# Antibody Fv variants against a DUF5071 domain-containing protein

The target was a DUF5071 domain-containing protein from Betaproteobacteria, or possibly one domain of it.

Target sequence: MTSIVPSDKFDVAAAQRAAVADWDHLRPVATPLLAWVQDANWPVAAVLAPALASVGAPLAPFIDRILVGNDETWKYHLLEAVVARSPALIHLLRPVLERIAFDPTPSESAEEVDQVARSLLAQ

Starting Fv, numbered sequentially along each chain: VH: EVQLVQSGAEVKKPGASVKVSCKASGYTFTHRWMHWVRQAPGQGLEWIGGINPGDGDTYYRRKFQGRVTMTADTSTSTVYMELSSLRSEDTAVYYCARAHRLAFRWDVHLAYWGQGTLVTVSS VL: DVQVTQSPSSLSASVGDRVTITCRSSQSIKNPFGNDVLSWYLHKPGKAPQLLIYDASRRASGVPDRFSGSGSGTDFTLTISSLQPEDFATYYCLQGYKGSATFGQGTKVEIK

A model of the two together, with the target as the first chain:
């Protein structure tokens, strides 16, 4: 079976295969797929972000681990491009969204991750 | 709090150049595009171009290509716009404006604005 | 280049009126994420412009609920549900797709 995990930021073909895969195929590679949404300028991110948003709730534990980490740019892009498109993810991630929105770290404030979290909570 | 503070008003003769500065604070300077917009008397808003301070990449509206240069100084968190071969039609208020999102060059939304700099071109 | 046509160029309205302003792009401005890259701004003389709406329909932080944006593809609308005294201003749409941008010509909203 051809890989659904992109080999580089231009491997749109793999991203397109991931976009049509079911959860059973996505789950073992969810973390590496989410890693490709670290930069919205990457061609693979444009394909993967909408696809991951359509998966929804099953991604919540994976996204939660990223949101409690320290890569603020990754948090920002995941919130803007994936979580914002999924009411289920907004609901399930509400505790961590509230922490970011109302008790951000200095780096979360500097990258404006708190503003994105507040915007999602207002929906 | 994001702040954009521009240099003071300028009076120039036709054929000269002007360099307007925009000092940024309250966010990670290299992580957001900075754009320039002008408004001539009695006219609407006109986008001039933008710069990514992180790598120096620029995009200029075609009508300004060859006359405008945008630069960024990361040590002072300041963006500059230089417009050469000035004409009376270049009389306008010039604004710097920061992109809403992290350096995603495909989405120009202008969230934060400087106070404006009046440039007057008269003989 | 993407052209943007905004209408009307001006309108007169009273406090409490519902106001609609339209913006049309010459081609689709939908980015690869499926968002229409269209924003709306309020501009008063002597002040910097203020972002009201981005991605066609998302309200910027601190913008009152009476402002809403709608539309997709090439046809977009800004609606002010109940005009307030502070809303008399000139309004602009901006298409920002693919790193370049074009403002509409503006709509001046004046007190009747």
């Amino acid at each position: 079976m051809t890989s659904i995990v992109p080999s580089d930021k231009f491997d749109v073909a793999a991203a397109q295969r991931a976009a049509v895969a079911d959860w059973d195929h996505l789950r073992p590679v969810a973390t590496p797929l989410l890693a490709w949404v670290q930069d919205a300028n990457w061609p693979v991110a444009a394909v993967l972000a909408p696809a991951l948003a359509s998966v929804g709730a099953p991604l919540a534990p994976f996204i939660d681990r990223i949101l409690v980490g320290n890569d603020e740019t990754w948090k920002y892009h995941l919130l803007e491009a994936v979580v914002a498109r999924s009411p289920a993810l907004i609901h399930l991630l509400r505790p961590v969204l509230e922490r970011i929105a109302f008790d951000p770290t200095p780096s979360e404030s500097a990258e404006e991750v708190d503003q994105v979290a507040r915007s999602l909570l207002a929906q | 709090e994001v702040q954009l503070v521009q240099s003071g008003a300028e009076v120039k003769k036709p054929g000269a150049s002007v360099k307007v500065s925009c000092k940024a604070s309250g966010y990670t300077f290299t992580h957001r595009w900075m754009h320039w917009v002008r408004q001539a008397p009695g006219q609407g808003l006109e986008w001039i171009g933008g710069i990514n301070p992180g790598d120096g990449d620029t995009y200029y509206r075609r009508k300004f290509q060859g006359r405008v240069t945008m630069t960024a100084d990361t040590s002072t968190s300041t963006v500059y716009m230089e417009l050469s071969s000035l004409r009376s039609e270049d009389t306008a208020v010039y604004y710097c404006a920061r992109a809403h999102r992290l350096a995603f060059r495909w989405d120009v939304h202008l969230a934060y604005w400087g106070q404006g700099t009046l440039v007057t071109v008269s003989s | 280049d993407v052209q943007v046509t905004q209408s009307p160029s001006s309108l007169s309205a009273s406090v409490g009126d519902r106001v609609t302003i339209t913006c049309r792009s010459s081609q689709s401005i939908k980015n690869p994420f499926g968002n229409d890259v269209l924003s709306w701004y309020l501009h008063k003389p002597g002040k910097a412009p203020q972002l009201l709406i981005y991605d066609a329909s998302r309200r910027a932080s601190g913008v009152p609920d009476r402002f809403s944006g709608s539309g997709s593809g090439t046809d977009f609308t800004l609606t002010i549900s109940s005009l307030q005294p502070e809303d008399f201003a000139t309004y602009y749409c901006l298409q920002g797709y693919k790193g370049s941008a074009t403002f509409g010509q503006g709509t001046k909203v004046e007190i009747k």

All structures and effects on binding were computed rather than measured, with each verdict resting on how a predicted interface was rated.

## Heavy-chain L to E at position 102

The starting design served as the first template. This mutant changed L to E at position 102 in heavy-chain CDR-H3, where the leucine had rested against target T73, Y76 and H77. It was a poorer predicted binder, and the template was kept.

No reliable binding pose emerged. A carboxylate was probably ill suited to a site where a nonpolar side chain had lain against aromatic rings, because burying a charge means stripping away its water.

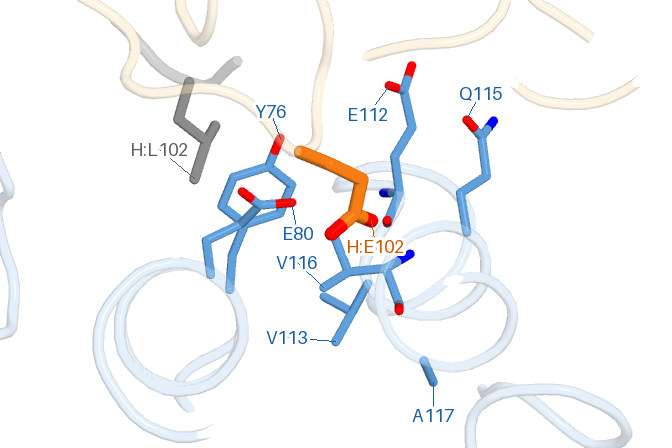
Heavy-chain L to E at position 102, overlaid on the template's pose, with the old side chain gray, the new one orange and target residues including Y76, E80 and E112 blue. In every panel, a dashed line is a polar contact in that particular model; some don't hold up in repeat predictions, and the text doesn't count them.

## Heavy-chain L to K at position 102 and light-chain I to V at position 29

The same heavy-chain leucine became lysine, alongside I to V at position 29 in light-chain CDR-L1, a site with no consistent target contact. Predicted affinity was lower, so neither replacement was retained.

The model could not place this mutant with confidence. The target patch around Y76 may have disfavored charge of either sign, although an effect of the valine could not be excluded.

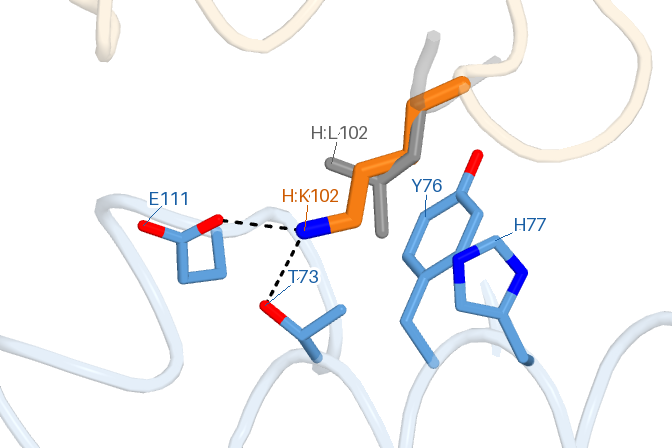
Heavy-chain L to K at position 102, with target T73, Y76, H77 and E111.

## Heavy-chain R to I at position 32

In CDR-H1, heavy-chain R32 had formed a salt bridge with target E112 and a hydrogen bond to the backbone of target E111. With isoleucine there, the modelled interaction got much weaker, and the template stood.

The new contacts were uncertain. One plausible reading was that a short, branched side chain gave up arginine's polar bonds without reaching enough of the target to compensate.

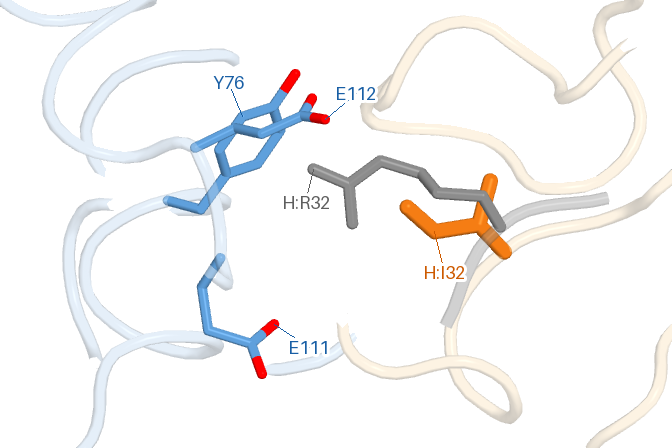
Heavy-chain R to I at position 32, beside target Y76, E111 and E112.

## Heavy-chain Y to F at position 112

This replacement removed the hydroxyl of heavy-chain Y112, a CDR-H3 residue that had hydrogen-bonded to target Q115. It was predicted to be highly damaging and was set aside.

The mutant had no dependable pose. Since phenylalanine preserved the ring, the loss pointed to the hydroxyl and, by inference, its bond to the glutamine.

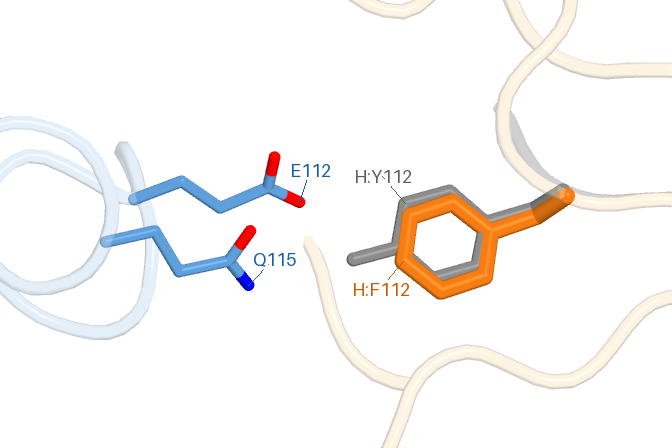
Heavy-chain Y to F at position 112, superimposed on the template's pose near target E112 and Q115.

## Light-chain P to R at position 32

The next mutant carried P to R at position 32 in light-chain CDR-L1, where proline had sat against target A46. Its predicted affinity fell below the template's, and the proline stayed.

Where the arginine would lie was unresolved. A long, charged side chain may have matched the small nonpolar alanine poorly, or the loop may have missed proline's rigidity.

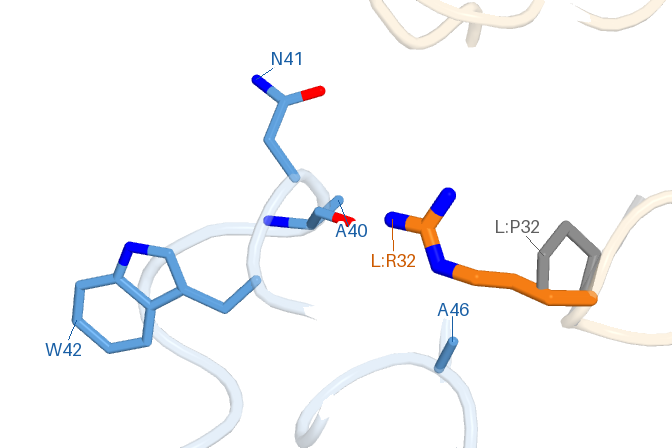
Light-chain P to R at position 32, laid over the template's pose with target A40, N41, W42 and A46.

## Heavy-chain L to G at position 102

Changing L to G at position 102 removed the heavy-chain side chain that had touched target T73, Y76 and H77. The result was a far poorer predicted binder and was not carried forward.

No convincing complex was obtained. Glycine offered nothing to cover this patch and probably loosened CDR-H3, which could explain why it fared worse than the longer, charged replacements.

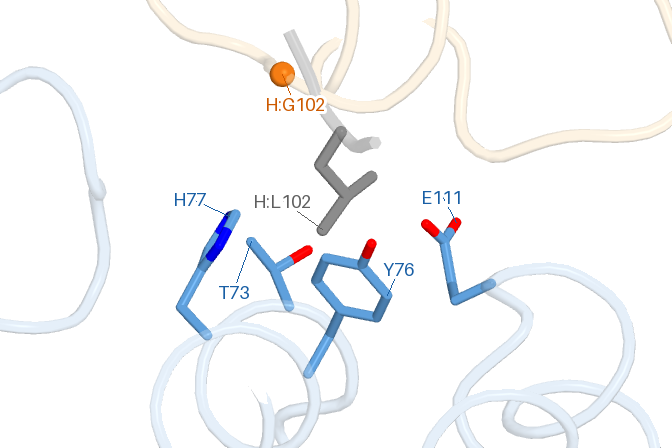
Heavy-chain L to G at position 102, with target T73, Y76, H77 and E111.

## Heavy-chain R to G at position 32

Here glycine replaced heavy-chain R32, the partner of target E111 and E112. The modelled interaction became far weaker, leaving the template unchanged.

The binding geometry could not be trusted. As with isoleucine, the likely problem was that the arginine's contacts were removed with nothing to take their place.

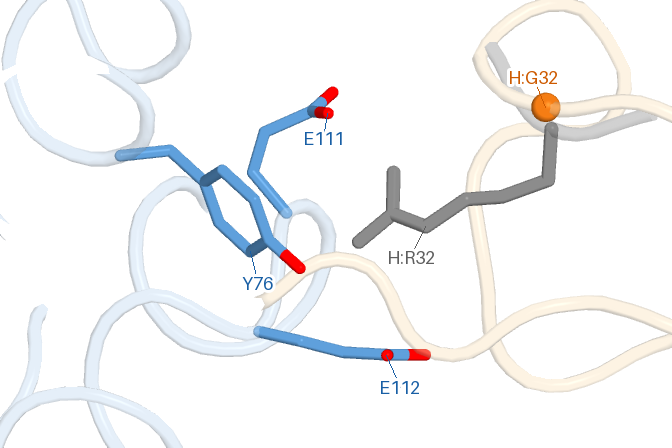
Heavy-chain R to G at position 32, overlaid on the template's pose beside target Y76, E111 and E112.

## Heavy-chain R to K at position 98

At the base of CDR-H3, heavy-chain R98 had made a salt bridge with target E112. Replacing it with lysine was predicted to be severely damaging, so arginine was retained.

The model settled on no clear pose. Positive charge alone was apparently insufficient, perhaps because lysine lacked the reach and paired hydrogen bonding of arginine's flat guanidinium group.

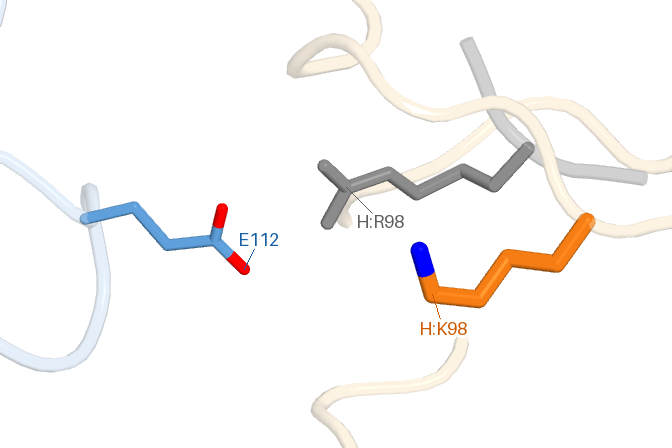
Heavy-chain R to K at position 98, with target E112.

## Heavy-chain H to E at position 31 and L to T at position 102

This mutant combined two heavy-chain replacements: H to E at position 31, where histidine had hydrogen-bonded to target E111, and L to T at position 102, against the target's Y76 patch. Predicted affinity was much lower, and both were dropped.

New contacts could not be assigned. The glutamate may have repelled target E111, while threonine offered less nonpolar surface than leucine, but their effects could not be separated.

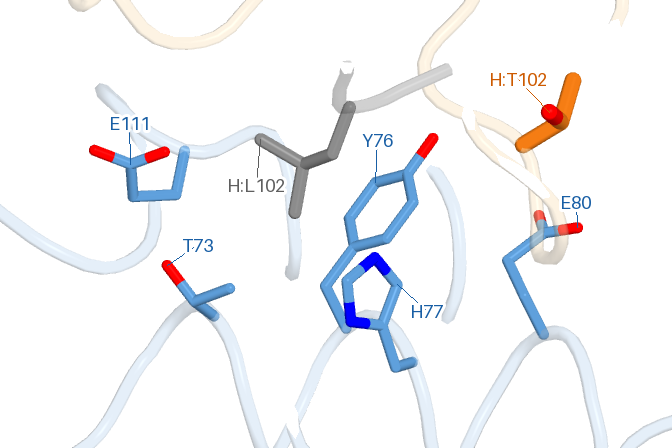
Heavy-chain L to T at position 102, placed on the template's pose among target T73, Y76, H77, E80 and E111.

## Heavy-chain R to W at position 32

Tryptophan was next to replace heavy-chain R32, which had bonded to target E112 and the backbone of target E111. This mutant was a better predicted binder and became the template.

Heavy-chain W32 lay against both glutamates. Heavy-chain L102 also gained contact with target E111 and a backbone hydrogen bond to target Y76. The salt bridge thus appeared dispensable if a broad ring covered the same surface, something isoleucine and glycine were presumably too small to do.

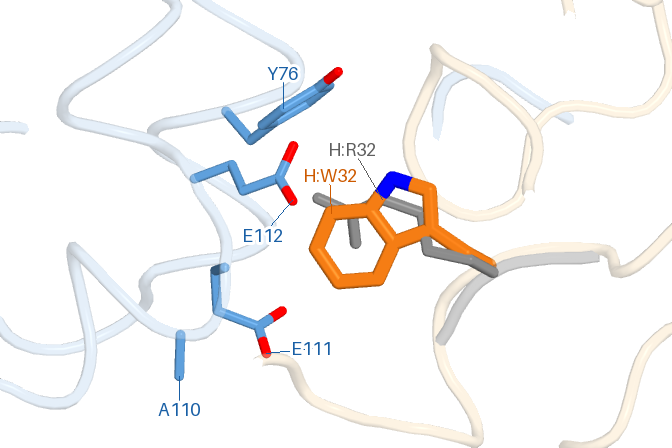
Heavy-chain R to W at position 32, with target Y76, A110, E111 and E112.

## Heavy-chain A to N at position 103

On the template carrying heavy-chain W32, A to N at position 103 altered a CDR-H3 residue whose backbone had hydrogen-bonded to target N41. The modelled interaction got much stronger, and the replacement joined the template.

Asparagine kept that backbone bond, while light-chain N35 gained a hydrogen bond to target R85. These contacts did not readily explain so large a gain. Asparagine may have favored the loop's bound shape.

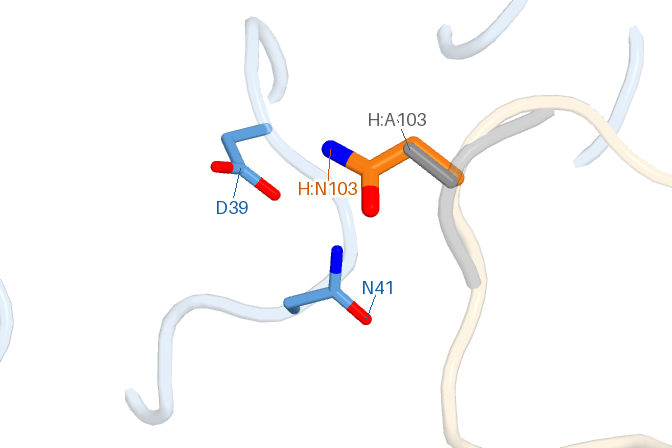
Heavy-chain A to N at position 103, near target D39 and N41.

## Heavy-chain R to L at position 101 and F to E at position 104

Two heavy-chain CDR-H3 replacements came together, R to L at position 101 and F to E at position 104. The arginine had formed a salt bridge with target E80, and the phenylalanine had leaned on target A40. Predicted affinity dropped sharply, and the template remained as it was.

No credible pose was found. Leucine could not pair with a carboxylate, and glutamate put charge where a nonpolar contact had been. Either or both could have caused the loss.

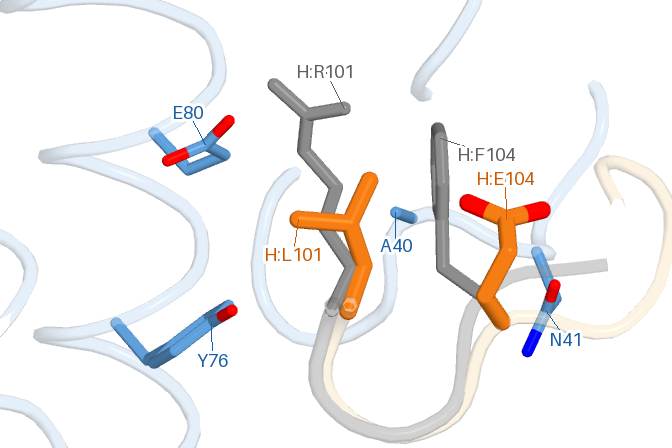
Heavy-chain R to L at position 101 and F to E at position 104, with target A40, N41, Y76 and E80.

## Heavy-chain W to R at position 106 and light-chain Y to K at position 54

This mutant paired W to R at position 106 in heavy-chain CDR-H3 with Y to K at position 54 in the light-chain framework. The tryptophan had hydrogen-bonded to the backbone of target A40, and the tyrosine had only grazed target S119. The pair was predicted to be very damaging and was discarded.

The complex was too uncertain to interpret, and the modest original contacts hardly accounted for the drop. Exchanging aromatic rings for flexible cations may have disturbed the packing that supported CDR-H3, though neither replacement was tested alone.

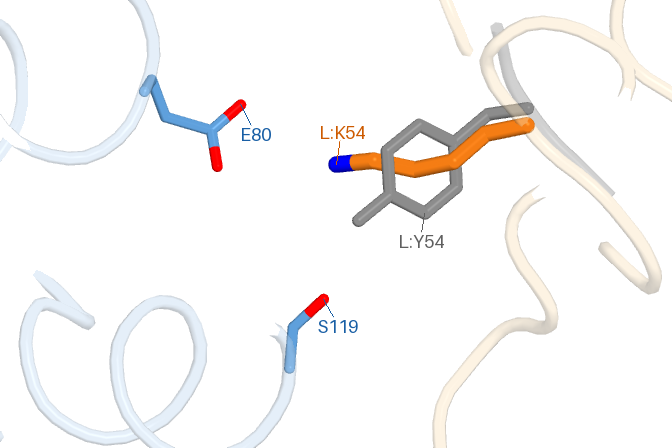
Light-chain Y to K at position 54, superimposed on the template's pose with target E80 and S119.

## Light-chain F to Y at position 33 and S to V at position 100

The light chain received F to Y at position 33 in CDR-L1 and S to V at position 100 in CDR-L3. The phenylalanine had nestled among target A40, A45, A46, A49 and A81, with its backbone bonded to target R85. The serine had made no lasting target contact. Together the replacements were predicted to be advantageous, and both were kept.

Light-chain Y33 preserved those contacts, added a hydrogen bond to the backbone of target A40 and pressed against target R85. The valine made no regular contact with the target. Heavy-chain T28 gained a backbone-to-backbone hydrogen bond with target A110, and heavy-chain L102 picked up contact with target H77. Meanwhile, the bonds from heavy-chain W106 to target A40 and light-chain N35 to target R85 disappeared. The tyrosine hydroxyl offered a plausible explanation for the gain, but an indirect contribution from valine remained possible.

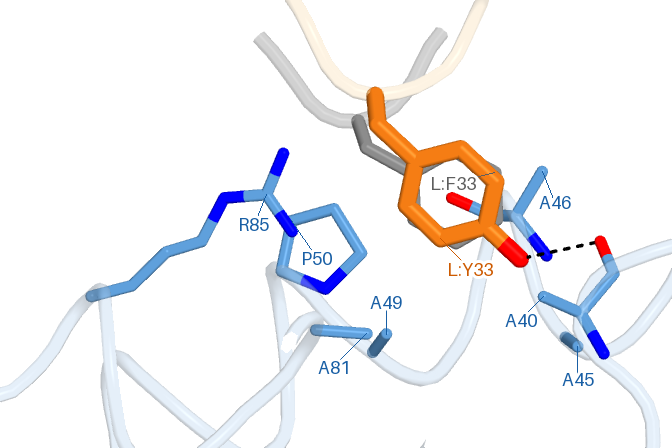
Light-chain F to Y at position 33, among target A40, A45, A46, A49, A81 and R85.

## The resulting design and the target's preferences

The best design carried heavy-chain W32 and N103 with light-chain Y33 and V100. It was a far better predicted binder than the start, with a confidently modelled interface.

Final Fv: VH: EVQLVQSGAEVKKPGASVKVSCKASGYTFTHWWMHWVRQAPGQGLEWIGGINPGDGDTYYRRKFQGRVTMTADTSTSTVYMELSSLRSEDTAVYYCARAHRLNFRWDVHLAYWGQGTLVTVSS VL: DVQVTQSPSSLSASVGDRVTITCRSSQSIKNPYGNDVLSWYLHKPGKAPQLLIYDASRRASGVPDRFSGSGSGTDFTLTISSLQPEDFATYYCLQGYKGVATFGQGTKVEIK

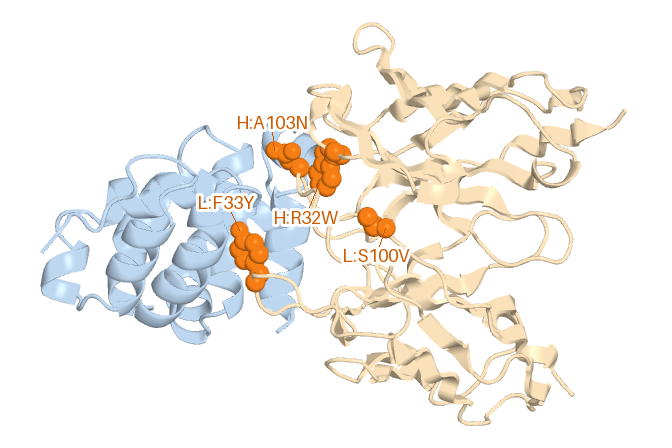
The whole final complex, with the target pale blue, the binder pale orange and side chains that differ from the start as orange spheres.

The predictions favored nonpolar packing flanked by specific polar bonds. Heavy-chain L102 covered target T73, Y76, H77 and E111, beside a large aromatic at heavy-chain position 32. Light-chain Y33 occupied the target's alanine-rich patch, and heavy-chain F104 met target A40. The backbones of heavy-chain N103 and R105 held target N41, with asparagine strongly preferred over alanine at position 103.

Around these contacts, the favored design paired arginines with target acids: heavy-chain R98 with E112, and heavy-chain R101 and light-chain R58 with E80. Heavy-chain T28 and H31 hydrogen-bonded to target E111, and heavy-chain Y112 to target Q115. Heavy-chain T28 and R105 and light-chain R58 were never varied, so their roles rested on the modelled structures alone.

On the heavy chain, the predictions argued against glycine or isoleucine at position 32, glycine or charge at 102, and even the conservative choices of lysine at 98 and phenylalanine at 112. On the light chain, they preferred proline to arginine at position 32. With less certainty, because the replacements came in pairs, they also favored keeping heavy-chain R101 and avoiding new charges at heavy-chain positions 31, 104 and 106 and light-chain position 54.